The target is N-acylneuraminate-9-phosphatase.

Target sequence: MGLSRVQAVFFDLDNTLIDTAGASRLGMLEVIKLLQSKYQYEEEAEIICDKVQVKLSKECFHPYNTCITDLRTSHWEEAIRETKGGTDNRKLAEECYFLWKSTRLQHMTLAEDVKAMLTELRKEVRLLLLTNGDRQTQREKIEACACQSYFDAIVIGGEHKEEKPAPSIFYHCCDLLGVQPGDCVMVGDTLETDIQGGLNAGLKATVWINKNGIVPMKSSPVPHYMVSSVLELPALLPSIDCKLSKSA

Starting minibinder sequence: MEPMTPDEARAWLSAAYREFLALKARGDFEDQFEAHDRAQTRYAALKEQYGDDALEIFDEATR

Computed backbone of the complex, before any changes:
């Protein structure tokens, strides 16, 4: 029974522990409120926000030196011009972008049931936060959700030579906790990084958070388990503990 | 930081590009924001190391 027990759980941050998508929607709602109350827009406010989301979905990675802040502000500027007209919308676009961005960050929080789940789970296993991204961006999110005290270790991929899905970052996590890869679980929402990385590193199990019921591409890695919320993880652990190794 | 071979640089940039594409396809565009910035930062580092040859690495990495 206990010979194959899980010793550690590695968690992704975004859309796994914090509702990053929900924070983004709240940012859009705050911009709608700004446009309606301060600038007397009505239906145009929602149209503008919808257009910005379309422009975000069409972003391309460019080889030229591009200021991302300018690009993102331009989406707002274009959306305002397309909806209301005018030629001097840059200052309003900046106000919309900044409000959206700051509101999003303010709502990157741990829900109370997630806090309770982590607190109880840590009594039985070690917890590690493993998140891709640059140091500054991910530190801001970690500070905003105040999640540091729930984890035995925090690993930000941008502070290392390699990130998920490279197995080396998972081995580093194991070394920090003094555990073996075969005793660890990776929990995350991204197949190509979280699940692929856990598979590459030979972790005991990988748990995919598939909140929206997405059908993965045929070429996508196959997770050991699929759930719709991180809150389902404690109920899975007994099954994961009993998971057969090839030599068991 | 560490010098990279062209093959290492291509793989490094391709990883960031593929992450950007995966996040974009998921439809939660807020994570896309950070992934886009990270991919641009990686390309800027390669441009510093390889000069104009970085564009060929970019083309191969994003093919």

All structures and outcomes here come from comparing computed predictions, not from measurement.

## Variant 1: R26A+Y43R

Relative to the starting design, would R26A+Y43R be expected to raise or lower binding?

Lower it, most likely. Binder R26, in helix 1, forms a salt bridge with target D189, and binder Y43, in helix 2, rests against target F61 and P63. The variant cannot be placed reliably; losing either the charge pair or the aromatic ring could be responsible. The starting sequence remains the working design.

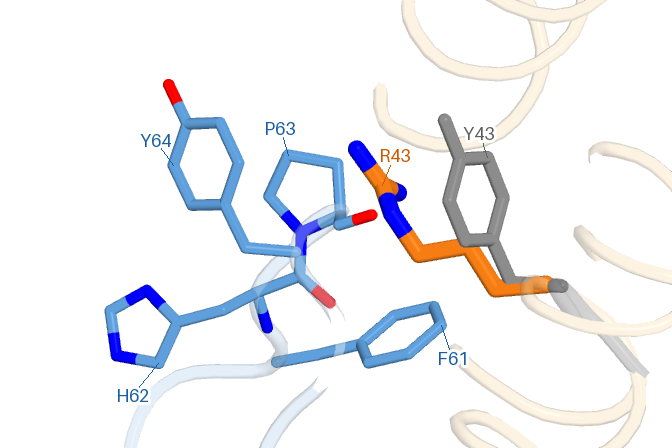
Y43R overlaid on the earlier pose, with the old side chain gray, the new one orange and target F61, H62, P63 and Y64 blue. In every panel, a dashed line is a polar contact in that particular model; the text follows the consensus of the predictions, so the two can differ.

## Variant 2: E34L+D37E

Is the predicted effect of E34L+D37E on affinity positive, negative, or null?

Negative. In binder helix 2, E34 pairs with target R104 and K141 despite the nearby target D14, while binder D37 touches target I68 near target D134. The new arrangement is uncertain. Leucine cannot form salt bridges, but its effect cannot be separated from that of D37E.

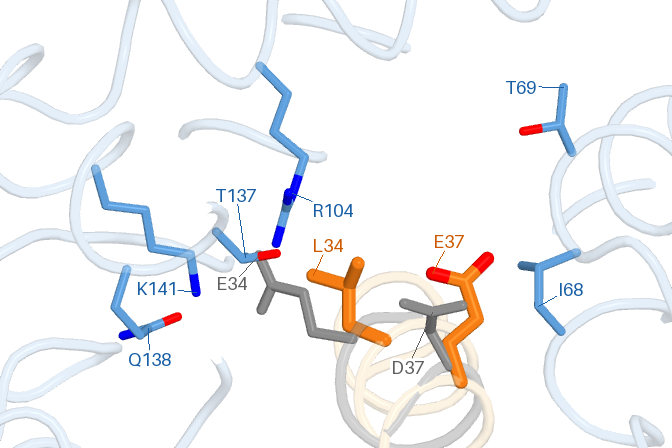
E34L+D37E overlaid on the earlier pose, near target I68, R104 and K141.

## Variant 3: F58W

Does F58W represent an improvement in predicted binding?

Yes, a large one. In binder helix 3, both rings lie against target F61, H62 and P63, and the broader tryptophan may cover this loop better. The binder also shifts: its E30 gains a salt bridge with target R72 and its H36 a hydrogen bond to the target H62 backbone, while its L13 leaves target F61. F58W joins the working design.

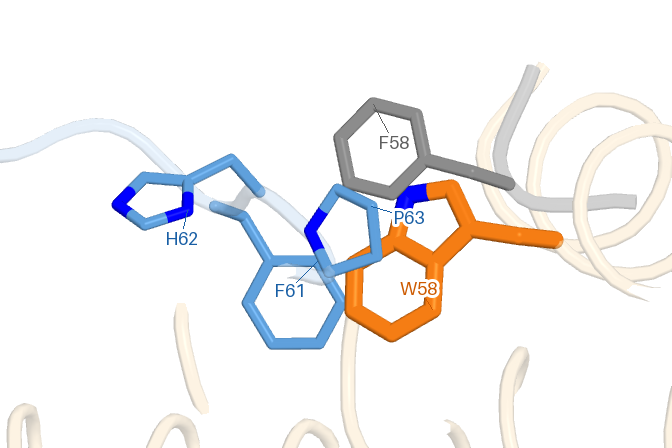
F58W beside target F61, H62 and P63.

## Variant 4: Q40F

Would Q40F be expected to strengthen or weaken the working design's binding?

Weaken it greatly, most likely. Binder Q40, in helix 2, hydrogen-bonds to the backbone of target H62, Y64 and T66, and to the T66 side chain. Phenylalanine has no amide to make these bonds, which may be why no dependable complex emerges.

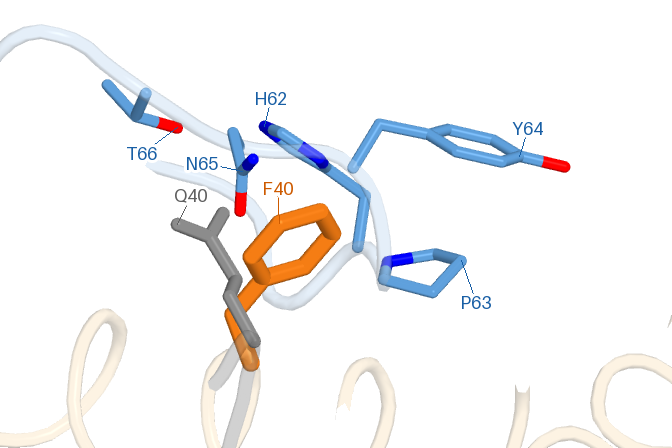
Q40F overlaid on the earlier pose, beside target H62 through T66.

## Variant 5: E30Y

Is the computed effect of E30Y on affinity positive, negative, or null?

Strongly negative. Binder E30, in helix 2, forms a salt bridge with target R72 and leans on target W100 and R104. Tyrosine's position is unresolved, but a bulky neutral ring plausibly suits this basic patch less than a carboxylate does.

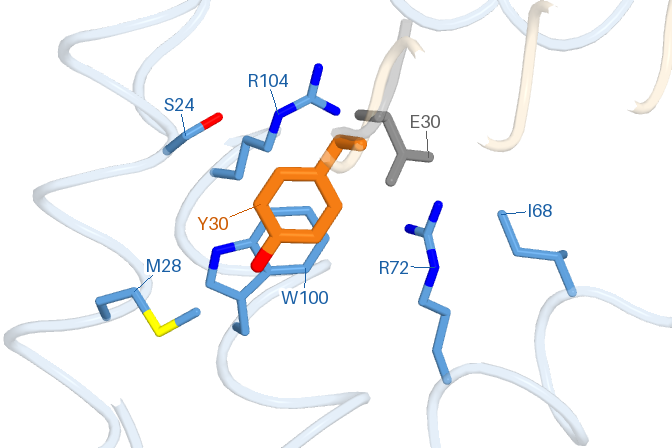
E30Y overlaid on the earlier pose, near target R72, W100 and R104.

## Variant 6: Y17V

Does Y17V improve modelled binding?

No, it is a large regression. Binder Y17 extends from helix 1 to target F61. The variant has no trustworthy placement, and a reasonable inference is that valine is too short to replace the contact between rings.

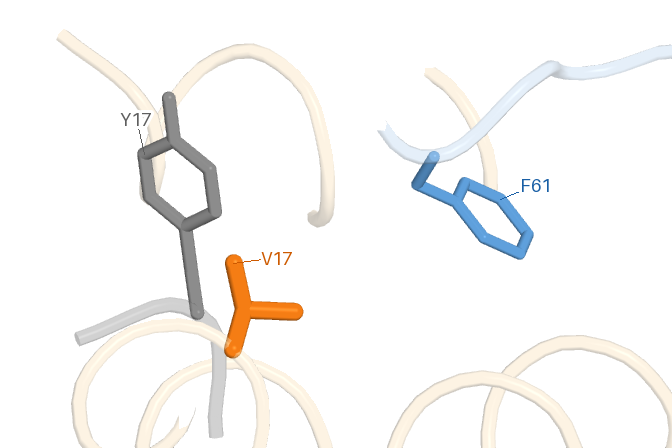
Y17V beside target F61.

## Variant 7: Q40M

Would Q40M be expected to raise or lower binding?

Lower it sharply, most likely. Methionine still touches target P63 and Y64, but glutamine's hydrogen bonds to that loop disappear. Binder E30 also loses its salt bridge with target R72, and new packing elsewhere does not compensate. Together with Q40F, this suggests that the loop needs a polar partner here.

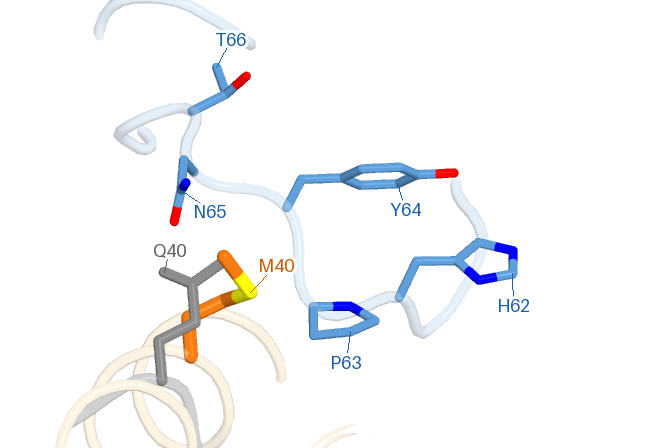
Q40M beside target H62 through T66.

## Variant 8: E19T

Is the predicted effect of E19T on affinity positive, negative, or null?

Essentially null. Binder E19, in helix 1, only grazes target N132 and T193, so there is probably little to lose. Threonine settles against target T193, and binder F20 gains contact with target E59, without clear benefit. The working design keeps E19.

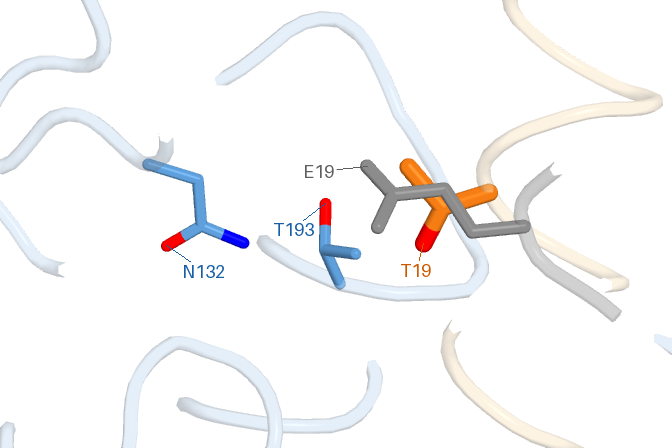
E19T near target N132 and T193.

## Variant 9: D31E

Does D31E represent an improvement in computed binding?

Yes, a large one. Binder D31, in helix 2, pairs with target K141 close to the like-charged target D14. Glutamate retains both features, adds a salt bridge with target R104 and packs against target D14 and T20. Its extra methylene probably supplies the reach. Elsewhere, binder K24 gains a hydrogen bond to the target S57 backbone. D31E is carried forward.

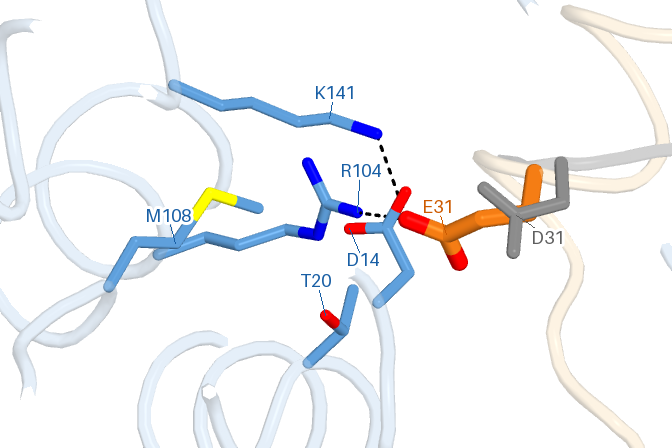
D31E among target D14, T20, R104 and K141.

## Variant 10: R38K

Relative to the working design, would R38K be expected to raise or lower binding?

Lower it substantially, most likely. Binder R38, in helix 2, lies against target G133 and forms a salt bridge with target E163. Lysine preserves the charge, yet the variant finds no convincing fit, suggesting that arginine's reach or flat guanidinium group matters.

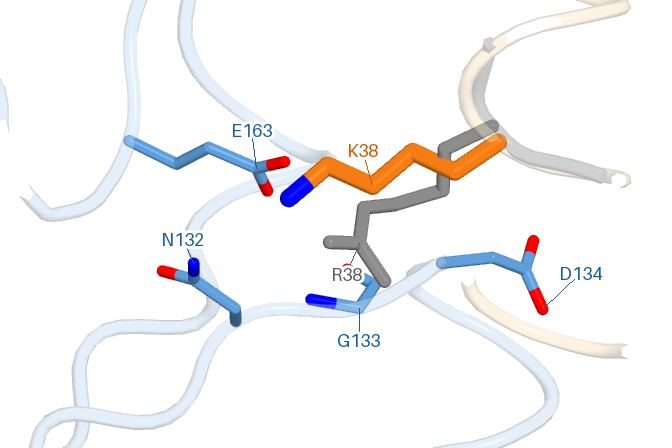
R38K overlaid on the earlier pose, near target G133, D134 and E163.

## Variant 11: F20Y

Is the modelled effect of F20Y on affinity positive, negative, or null?

Strongly negative. Binder F20, in helix 1, contacts target F61. With tyrosine, the binder sits differently and the ring meets target C60 instead. The added hydroxyl may be hard to accommodate in the original nonpolar contact.

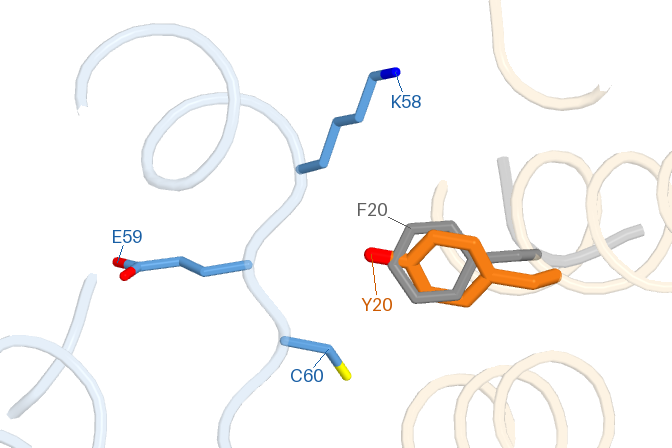
F20Y with the old binder overlaid on the new pose, near target K58, E59 and C60.

## Variant 12: K24Y+R26D

Does K24Y+R26D improve predicted binding?

No, it is a major regression. In binder helix 1, K24 hydrogen-bonds to the backbone of target S57 and E59, while binder R26 pairs with target D189 and touches target I214. The variant's contacts cannot be assigned. Tyrosine may miss the backbone bonds and aspartate may repel target D189, but neither effect is isolated.

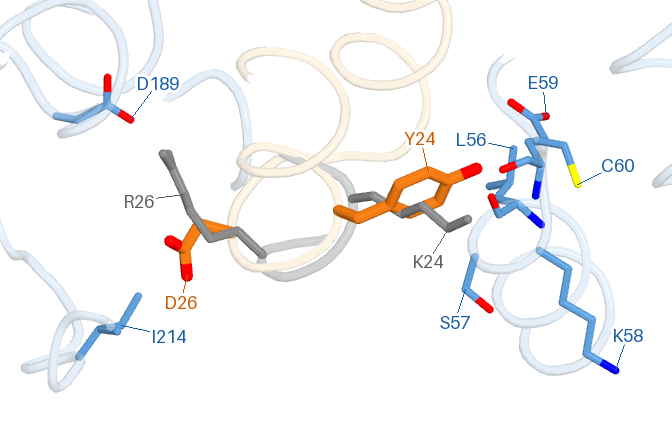
K24Y+R26D overlaid on the earlier pose, near target S57, E59, D189 and I214.

## Variant 13: Y43S

Would Y43S be expected to strengthen or weaken binding?

Weaken it greatly, most likely. Binder Y43 rests on target P63, and aromatic rings often pack well against proline. The variant's orientation is uncertain, but serine presumably offers too little surface to replace the ring.

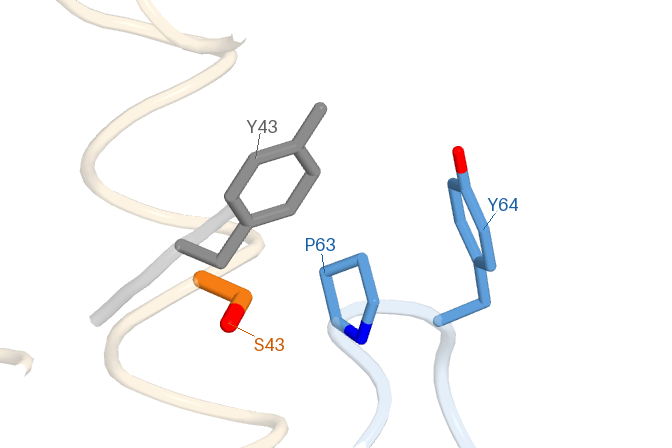
Y43S overlaid on the earlier pose, beside target P63 and Y64.

## Variant 14: R26K+F33P

Is the predicted effect of R26K+F33P on affinity positive, negative, or null?

Strongly negative. Binder R26 pairs with target D189, and binder F33, in helix 2, contacts target T66 and I68. Lysine could alter the salt bridge's geometry and proline could distort the helix. With both changed and no reliable complex, the cause stays open.

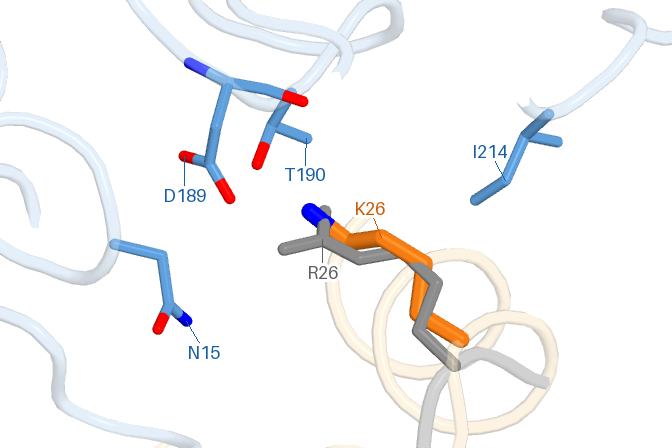
R26K overlaid on the earlier pose, near target N15, D189, T190 and I214.

## Variant 15: F33Q

Does F33Q represent an improvement in modelled binding?

No, a large regression. Polar glutamine replaces the ring lying against target T66 and I68, and no credible binding arrangement results. An amide may be poorly suited to the space beside the nonpolar I68, though this does not establish that a ring is required.

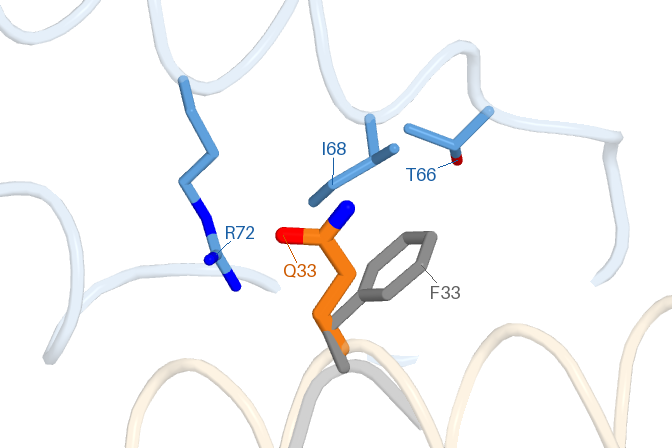
F33Q overlaid on the earlier pose, near target T66, I68 and R72.

## Variant 16: E34A+W58F

Would E34A+W58F be expected to raise or lower binding?

Lower it sharply, most likely. Alanine removes the binder carboxylate that pairs with target K141, and phenylalanine shrinks the ring covering target F61, H62 and P63. The new contacts are undetermined. Reversing the favorable F58W probably contributes, while the share due to E34A is unknown.

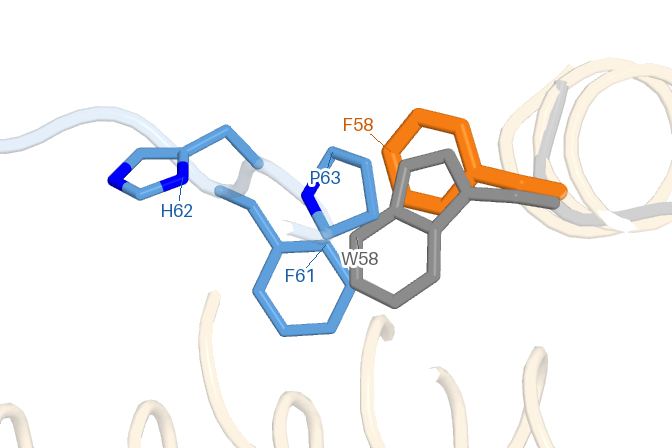
W58F overlaid on the earlier pose, beside target F61, H62 and P63.

## Variant 17: A16R+F33G

Is the computed effect of A16R+F33G on affinity positive, negative, or null?

Positive. In binder helix 1, A16 scarcely reaches target F61, whereas the longer arginine hydrogen-bonds to the target K164 backbone. Binder G33 gives up the ring's packing and only brushes target I68 and R72. Elsewhere, binder E30 gains a salt bridge with target K101 and binder W12 meets target E162, while binder K24 loses its bond to the target S57 backbone.

The gains may outweigh the lost packing, but neither substitution can be credited alone, and the contacts do not explain why glycine is tolerated here when glutamine alone is not. Both substitutions enter the working design.

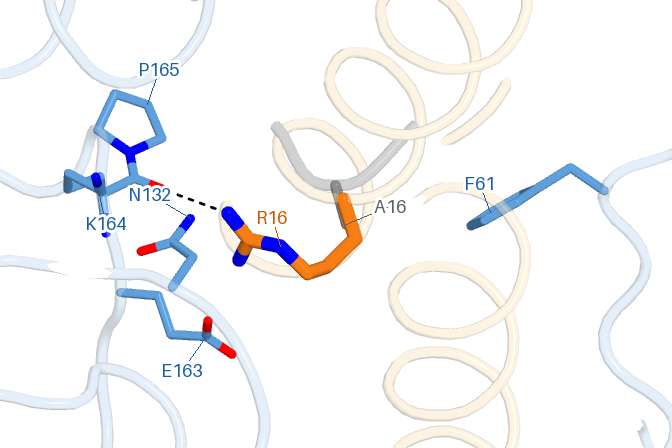
A16R near target F61, E163, K164 and P165.

## The resulting design

The best design overall is variant 17, which carries A16R+D31E+F33G+W58 in place of the starting A16, D31, F33 and F58 side chains, and is predicted to bind far better than the start.

Final sequence: MEPMTPDEARAWLSARYREFLALKARGDFEEQGEAHDRAQTRYAALKEQYGDDALEIWDEATR

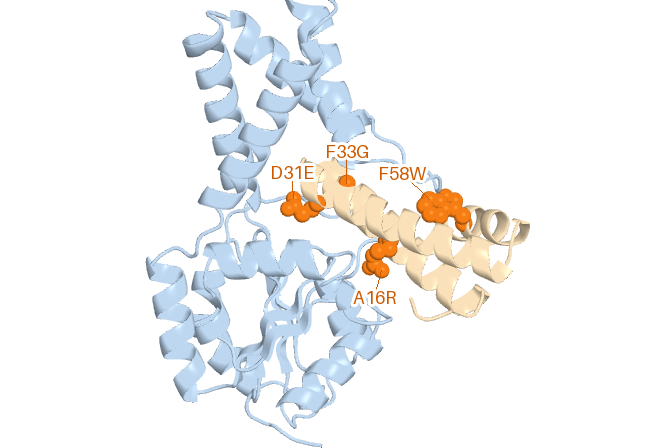
The whole final complex, with the target pale blue, the binder pale orange and side chains that differ from the start as orange spheres.

## What this target wants

The predictions favor aromatic side chains around the target loop from F61 to P63: binder Y17, F20 and Y43, with tryptophan over phenylalanine at 58. They also favor glutamine at binder position 40, where it hydrogen-bonds to that loop's backbone.

Toward target R72, K101, R104 and K141, they favor glutamates at binder positions 30 and 31, and probably 34. Target E163 is best matched by binder R38, and target D189 probably by binder R26. The evidence for binder K24, R26 and E34 comes only from paired substitutions, as does the support for R16 with G33. Binder position 19 accepts threonine as well as glutamate.

The predictions argue against small side chains at binder positions 17 and 43, hydrophobic ones at 40, tyrosine at 30 and glutamine at 33. Even the conservative F20Y and R38K are strongly disfavored, so shape appears to matter alongside charge and aromatic character.